Scientist: The target is a DUF4440 domain-containing protein from a Solirubrobacterales bacterium, with this sequence: MHESPEIEGLEQLRDVHVAALNDGDADAWAECFAADAVQMPPNMPANVGIDVIREWSRGFLGAFNAEFSLDPTEAVEAGPDWVIESGAYEIALTPNGGEGEPLRDHGKYITVYQREGERWKMARDIWNSDVPLPAQT

The starting minibinder is: RFDLERDANGRIDLESLVKAVVEAARGSAEDIDEALRIIEENPNYGFFSPIVRRVLRRILQRARARQ

The two are predicted to dock like this:
Amino acid sequence: MHESPEIEGLEQLRDVHVAALNDGDADAWAECFAADAVQMPPNMPANVGIDVIREWSRGFLGAFNAEFSLDPTEAVEAGPDWVIESGAYEIALTPNGGEGEPLRDHGKYITVYQREGERWKMARDIWNSDVPLPAQT
Amino acid sequence: RFDLERDANGRIDLESLVKAVVEAARGSAEDIDEALRIIEENPNYGFFSPIVRRVLRRILQRARARQ
């Protein structure tokens, strides 16, 4: 019986996802998603479908150099074709063409994986920050 | 003069926004103050993730402090 995060093939997809962000490879990042996937970044409308996800990924990685990691903590199999994973993320962002130390963030995520034949794809991806907002003035 | 491009889906092109902010940070105090107003007050710019807004604000605030 498989337990998260050791479901076969899923670790490979997760590694590709992490590498794509660290390498600034927006097309590789988008290819981790299913064609009808929904990506849900915080404080903005959802990115519905692979074409929207790809365009957003290109904009994000065109704007920032990222250092990124995932720490999956739990996965639940929902039949043979679905996995619901939760965990933590860390990211450090430096704007391309900007200066100074990276700005760091960390938080938590849920990713829903869907099997497509012998490969896994991200069907849903939602995350938000654990870092408190600064006090308002 | 803070002119921003949009992507194929009508969303603000984040790469052009970051370039504009970096350029404004090298300008006058008026350029910096205008950029700060835009990223904080314009509803169309409210669709940034919090970390993106924090990065842009830090760039502009540090530049403003040097004026």

All structures and binding outcomes here are computed predictions, not measurements.

What happens when the binder takes A8H and P43Y together?

Colleague: A8, in a loop, only grazes target E55, and P43, in helix 2, has no lasting contact. Predicted binding is stronger. H8 packs against E55 and hydrogen-bonds to it through side chain and backbone, while Y43 rests on target N43 and forms a backbone hydrogen bond with it. Binder V18 loses target P95. Either swap could explain the gain, and both enter the reference, the best design so far.

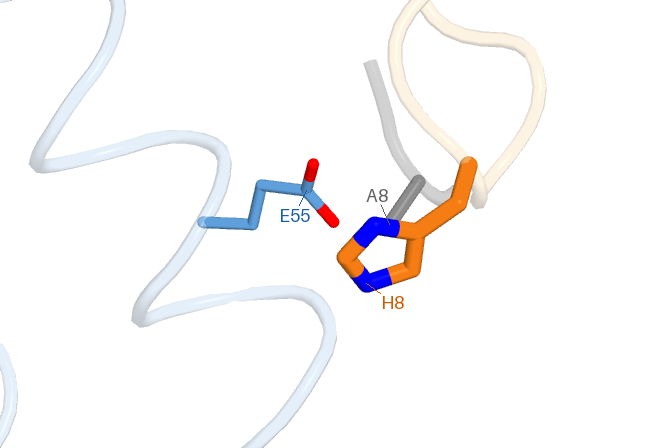
A8H beside target E55, with the old side chain gray, the new one orange and target residues blue. Only one of the repeated predictions is pictured each time, with dashes for its possible hydrogen bonds; the description keeps to bonds found in a majority of the models.

Scientist: What about R11M in the binder's loop?

Colleague: R11 hydrogen-bonds to target N47 and the backbone of A46. The swap brings a large predicted loss, with no reliable binding pose, so the reference stays. Methionine is long but lacks arginine's hydrogen-bond donors, which suggests those bonds anchor the loop.

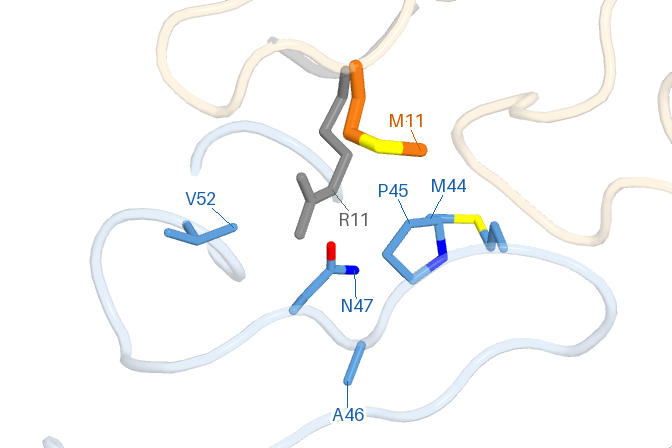
R11M overlaid on the earlier pose, with target M44, P45, A46, N47 and V52.

Scientist: And E40R with V52A?

Colleague: Binder E40, in helix 2, has no persistent contact, while binder V52, in helix 3, sits against target F64. Computed binding goes down sharply, and the binder cannot be placed with confidence. Alanine may leave a gap beside the aromatic ring, but the charge reversal could also matter. Neither swap is kept.

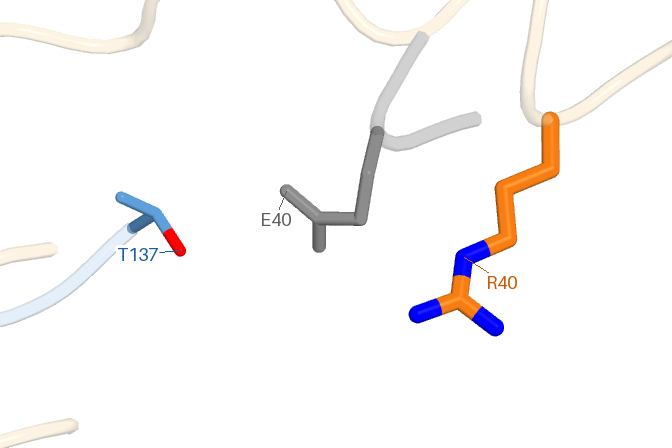
E40R overlaid on the earlier pose, near target T137.

Scientist: How does Y43H with S49N fare?

Colleague: Binder Y43 has its packing and backbone bond with target N43, and loop residue S49 brushes target P42 and N43. The modelled interaction gets much weaker, so both are dropped. H43 makes no stable contact, N49 still only brushes the same residues, and binder V18 regains target P95. The smaller, more polar ring may fail to reach N43, though S49N could contribute.

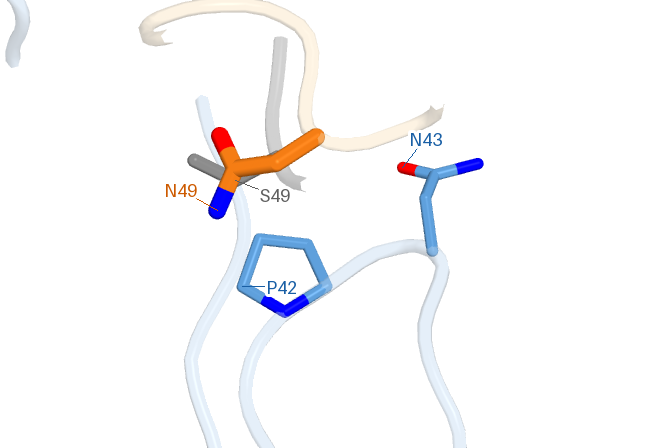
S49N beside target P42 and N43.

Scientist: Suppose the binder gets R11I and R57Y.

Colleague: R11 holds target A46 and N47, while R57, in helix 3, lightly touches target P134. Predicted binding is far weaker, with no dependable pose, and the reference stands. Isoleucine, like methionine, cannot supply arginine's hydrogen bonds. That could be explanation enough, leaving R57Y's effect unknown.

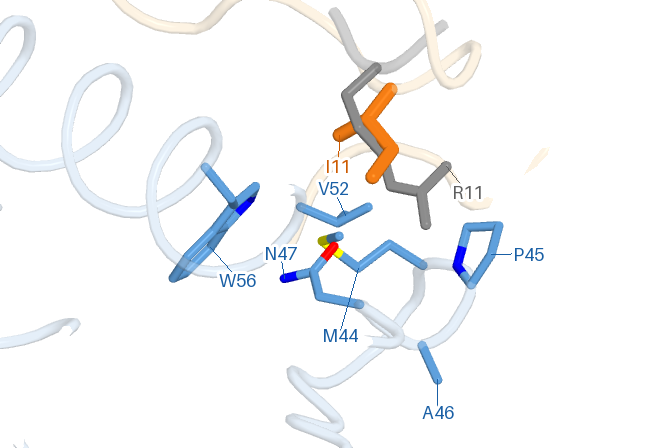
R11I with target M44, P45, A46, N47, V52 and W56.

Scientist: What do H8P and R58Q do?

Colleague: Binder H8 bonds to target E55. R58, in helix 3, packs on target L103 and holds E101 through a salt bridge and a hydrogen bond to its backbone. The pair gives a predicted loss and is set aside. P8 still touches E55 but makes no hydrogen bonds, and binder N9 loses its bond to E55 too. Q58, shorter and neutral, scarcely reaches E101 or L103. Polar contacts disappear at both sites, so either could be responsible.

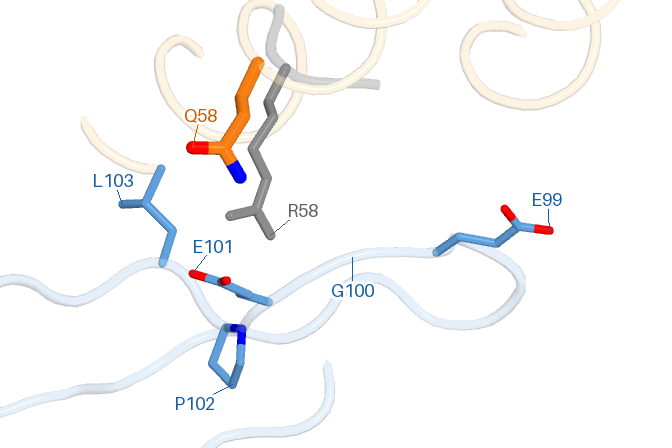
R58Q with target E99, G100, E101, P102 and L103.

Scientist: And E40D alone?

Colleague: Binder E40 has no regular partner on the target. Computed binding goes up, and D40 joins the reference. Aspartate keeps the charge on a shorter side chain, but it has no regular partner either, so the contacts don't explain the gain.

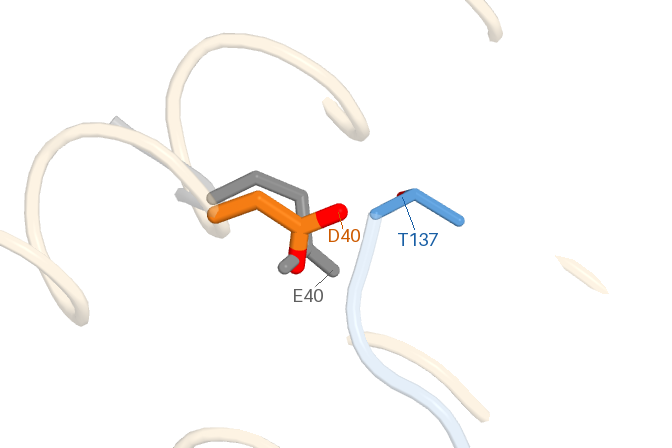
E40D near target T137.

Scientist: What about E15M in the binder's helix 1?

Colleague: E15 lies against target G62 and A63. The modelled interaction gets weaker, so glutamate stays. M15 touches the same residues, while binder R58 stops packing on target E101. The cause is unclear, but extra hydrophobicity seems to offer nothing here.

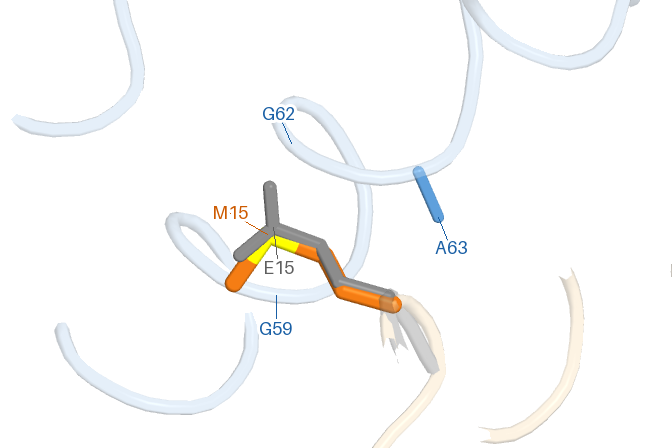
E15M beside target G59, G62 and A63.

Scientist: How about I51R and R54K, both in the binder's helix 3?

Colleague: I51 packs on target L93, L103 and D105. R54 leans on L103 and hydrogen-bonds to the backbone of target R104. There is a large predicted loss, no trustworthy pose emerges, and neither is retained. R51 would put a charge against leucines, and lysine keeps arginine's charge but has less reach and fewer donors. Both are plausible causes.

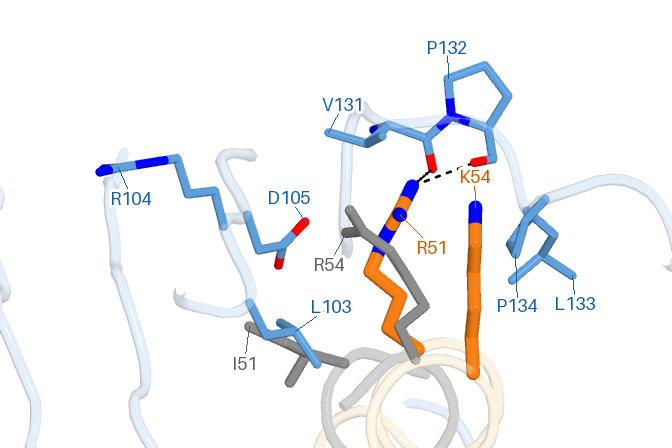
I51R and R54K with target L103, R104, D105, V131, P132, L133 and P134.

Scientist: And N9R with F48S?

Colleague: Both are binder loop positions. N9 touches target V52 and hydrogen-bonds to E55, and F48's backbone bonds to target N43. Computed binding falls steeply and the pose is uncertain, so the reference is unchanged. Arginine may be too long for N9's place, or losing the phenyl ring may loosen the loop that presents F48's backbone.

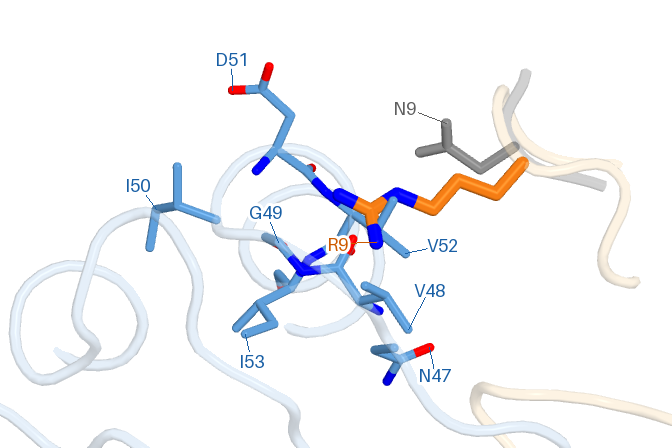
N9R overlaid on the earlier pose, with target N47, V48, G49, I50, D51, V52 and I53.

Scientist: What does Y43V do by itself?

Colleague: Binder Y43 packs on target N43 and bonds to it through the backbone. Predicted binding is much weaker, so tyrosine stays. V43 has no lasting contact, and the neighbouring loop's bonds rearrange: binder F48 loses target N43, while binder G46 and F47 pair backbones with target M44 and N43. Binder R11 picks up target W56, but R58 loses its packing and salt bridge with target E101. Since histidine also lost contact here, tyrosine's large ring probably helps seat this region.

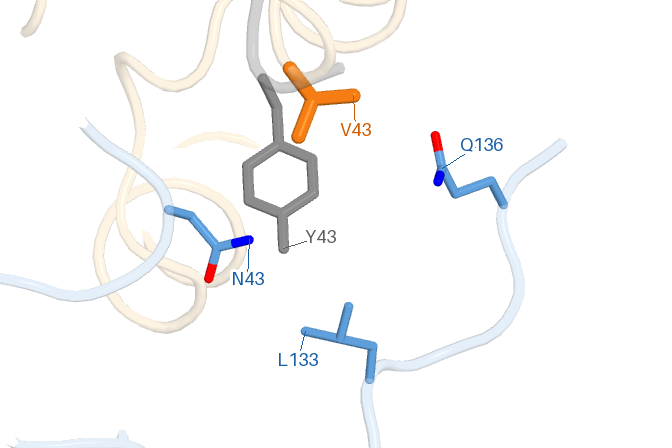
Y43V with target N43, L133 and Q136.

Scientist: What happens with R11T and V18Y?

Colleague: Binder R11 bonds to target A46 and N47, and V18, in helix 1, rests on target F64. The modelled interaction gets far weaker, with no convincing pose, and both are discarded. Threonine can hydrogen-bond but is probably too short to replace arginine, and tyrosine may crowd F64.

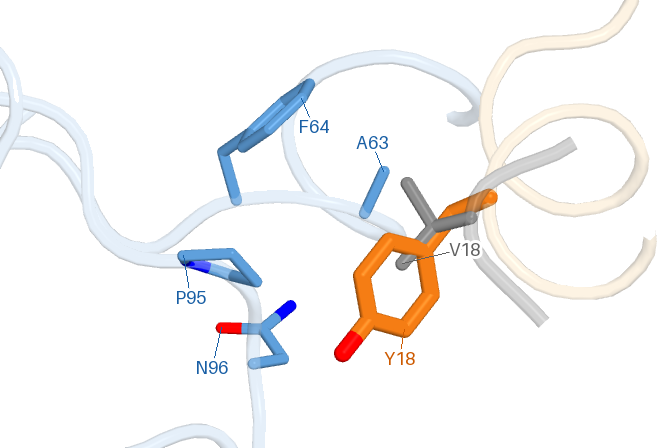
V18Y with target A63, F64, P95 and N96.

Scientist: And N42Q in the binder's helix 2?

Colleague: N42 makes no sustained contact with the target. This gives a predicted gain, and Q42 enters the reference. It makes no sustained contact either, so the interface offers no explanation. Glutamine generally suits helices better than asparagine, which might help indirectly.

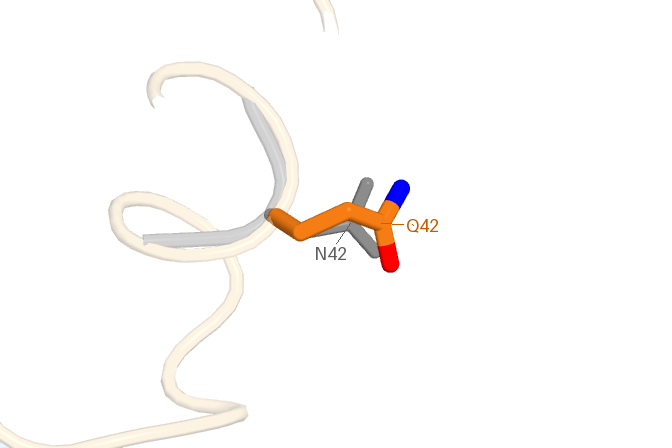
N42Q, with no target residue close enough to be drawn.

Scientist: What about D7Y with V55L?

Colleague: Binder loop residue D7 touches target E55, close to its like charge. V55, in helix 3, nestles among target F64, L93, P95 and L103. Computed binding goes down a long way, and the reference holds. Y7 has no stable contact, while L55 keeps valine's partners. Elsewhere, binder V18 gains target A63 and P95, and P50 gains L133. However, binder H8 stops packing on E55, L14 leaves G59, and Y43 loses its backbone bond to N43. The bulkier leucine may shift the binder, but D7Y could equally be involved.

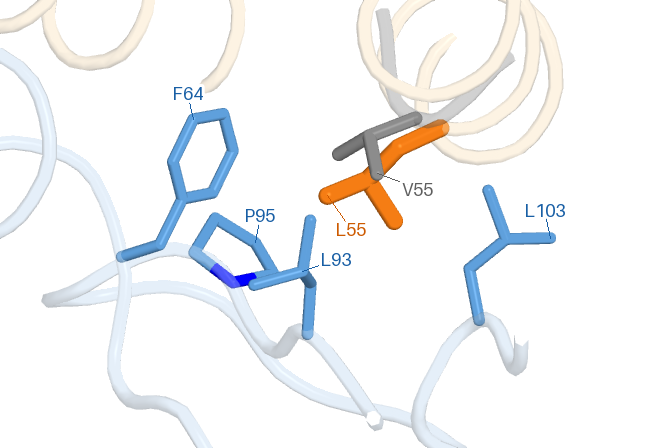
V55L among target F64, L93, P95 and L103.

Scientist: How do R11Y and L14E fare?

Colleague: Binder R11 ties down target A46 and N47, and L14, in helix 1, covers target G59 and F60. Predicted binding is far weaker, without a credible pose, so neither is adopted. A rigid tyrosine is unlikely to reproduce arginine's bonds, and glutamate would press a charge against a nonpolar surface.

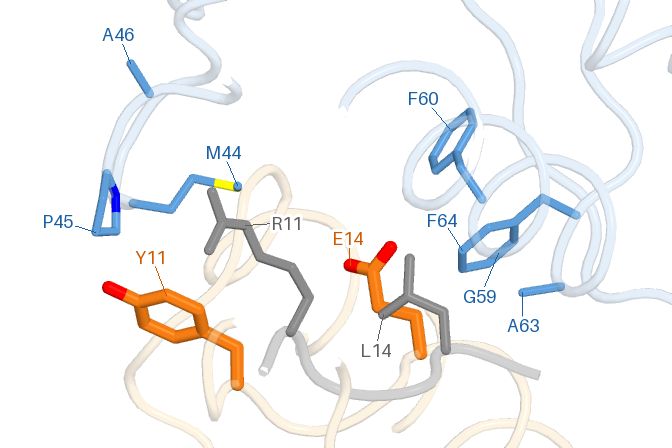
R11Y and L14E with target M44, P45, A46, G59, F60, A63 and F64.

Scientist: And R62Q in the binder's helix 3?

Colleague: R62 forms a salt bridge with target E101. Computed binding is essentially unchanged, and the reference keeps arginine. Q62 has no lasting contact, so that bridge seems dispensable, perhaps because binder R58 already engages E101.

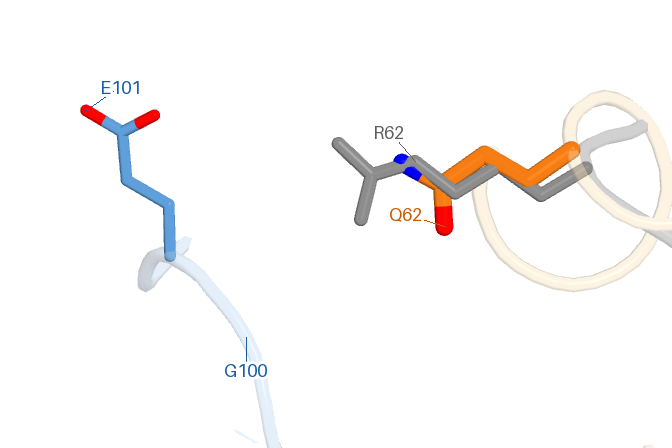
R62Q near target G100 and E101.

Scientist: What about F47M with R53Y?

Colleague: Binder loop residue F47 skims target N43 and M44, and R53, in helix 3, skims target P134. The modelled interaction gets stronger, and both enter the reference. M47 only grazes N43, but Y53 packs on target L133, P134 and Q136 and hydrogen-bonds to Q136. Binder D40 and N44 also reach Q136, and Y43 reaches L133, while S49 loses target P42 and I51 loses L103. Tyrosine's ring suits leucine and proline, and its hydroxyl suits glutamine, making it the likelier contributor, though the swaps aren't separated.

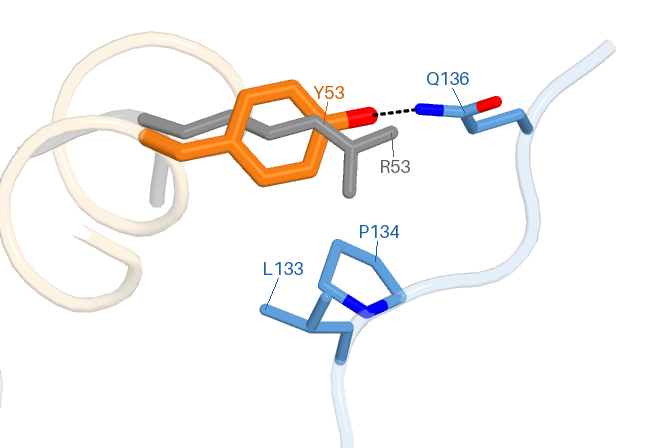
R53Y against target L133, P134 and Q136.

Scientist: Which design is best overall?

Colleague: That one, carrying A8H, E40D, N42Q, P43Y, F47M and R53Y. Its predicted binding is far stronger than the starting design's, and its modelled interface is confident. Its sequence is: RFDLERDHNGRIDLESLVKAVVEAARGSAEDIDEALRIIDEQYNYGMFSPIVYRVLRRILQRARARQ

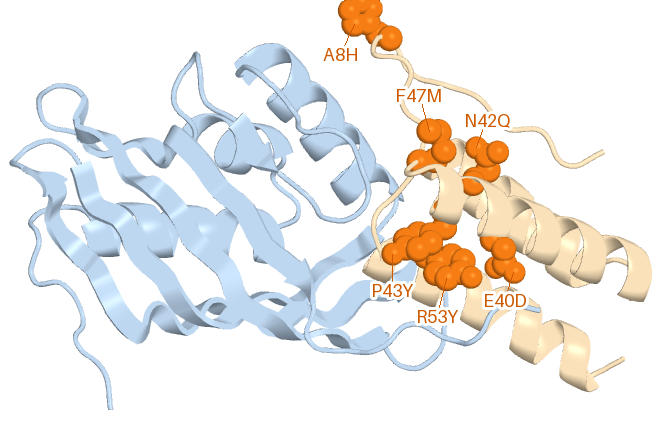
The whole final complex, with the target pale blue, the binder pale orange and side chains that differ from the start as orange spheres.

Scientist: So what does this target want from a binder?

Colleague: The predictions favor compact hydrophobic side chains at binder L14, V18, I51, V52 and V55, covering the target patch of F60, F64, L93, P95 and L103. Variants that shrink, enlarge or charge them lose predicted binding, although each carries a second swap.

Around that patch, they favor well-placed polar groups: binder R11 for target A46 and N47, H8 and N9 near E55, R54 for R104's backbone and D105, and R58 for E101. They also favor tyrosine at binder 43 against target N43, and probably at 53 against L133, P134 and Q136. D40 and Q42 are preferred for reasons the contacts leave open, while R62 appears optional.

The clearest things to avoid are replacing R11 or Y43, since each has a lone swap with a large predicted loss. Methionine at binder 15 is also disfavored, and removing the like charge at D7 has no demonstrated benefit in these predictions.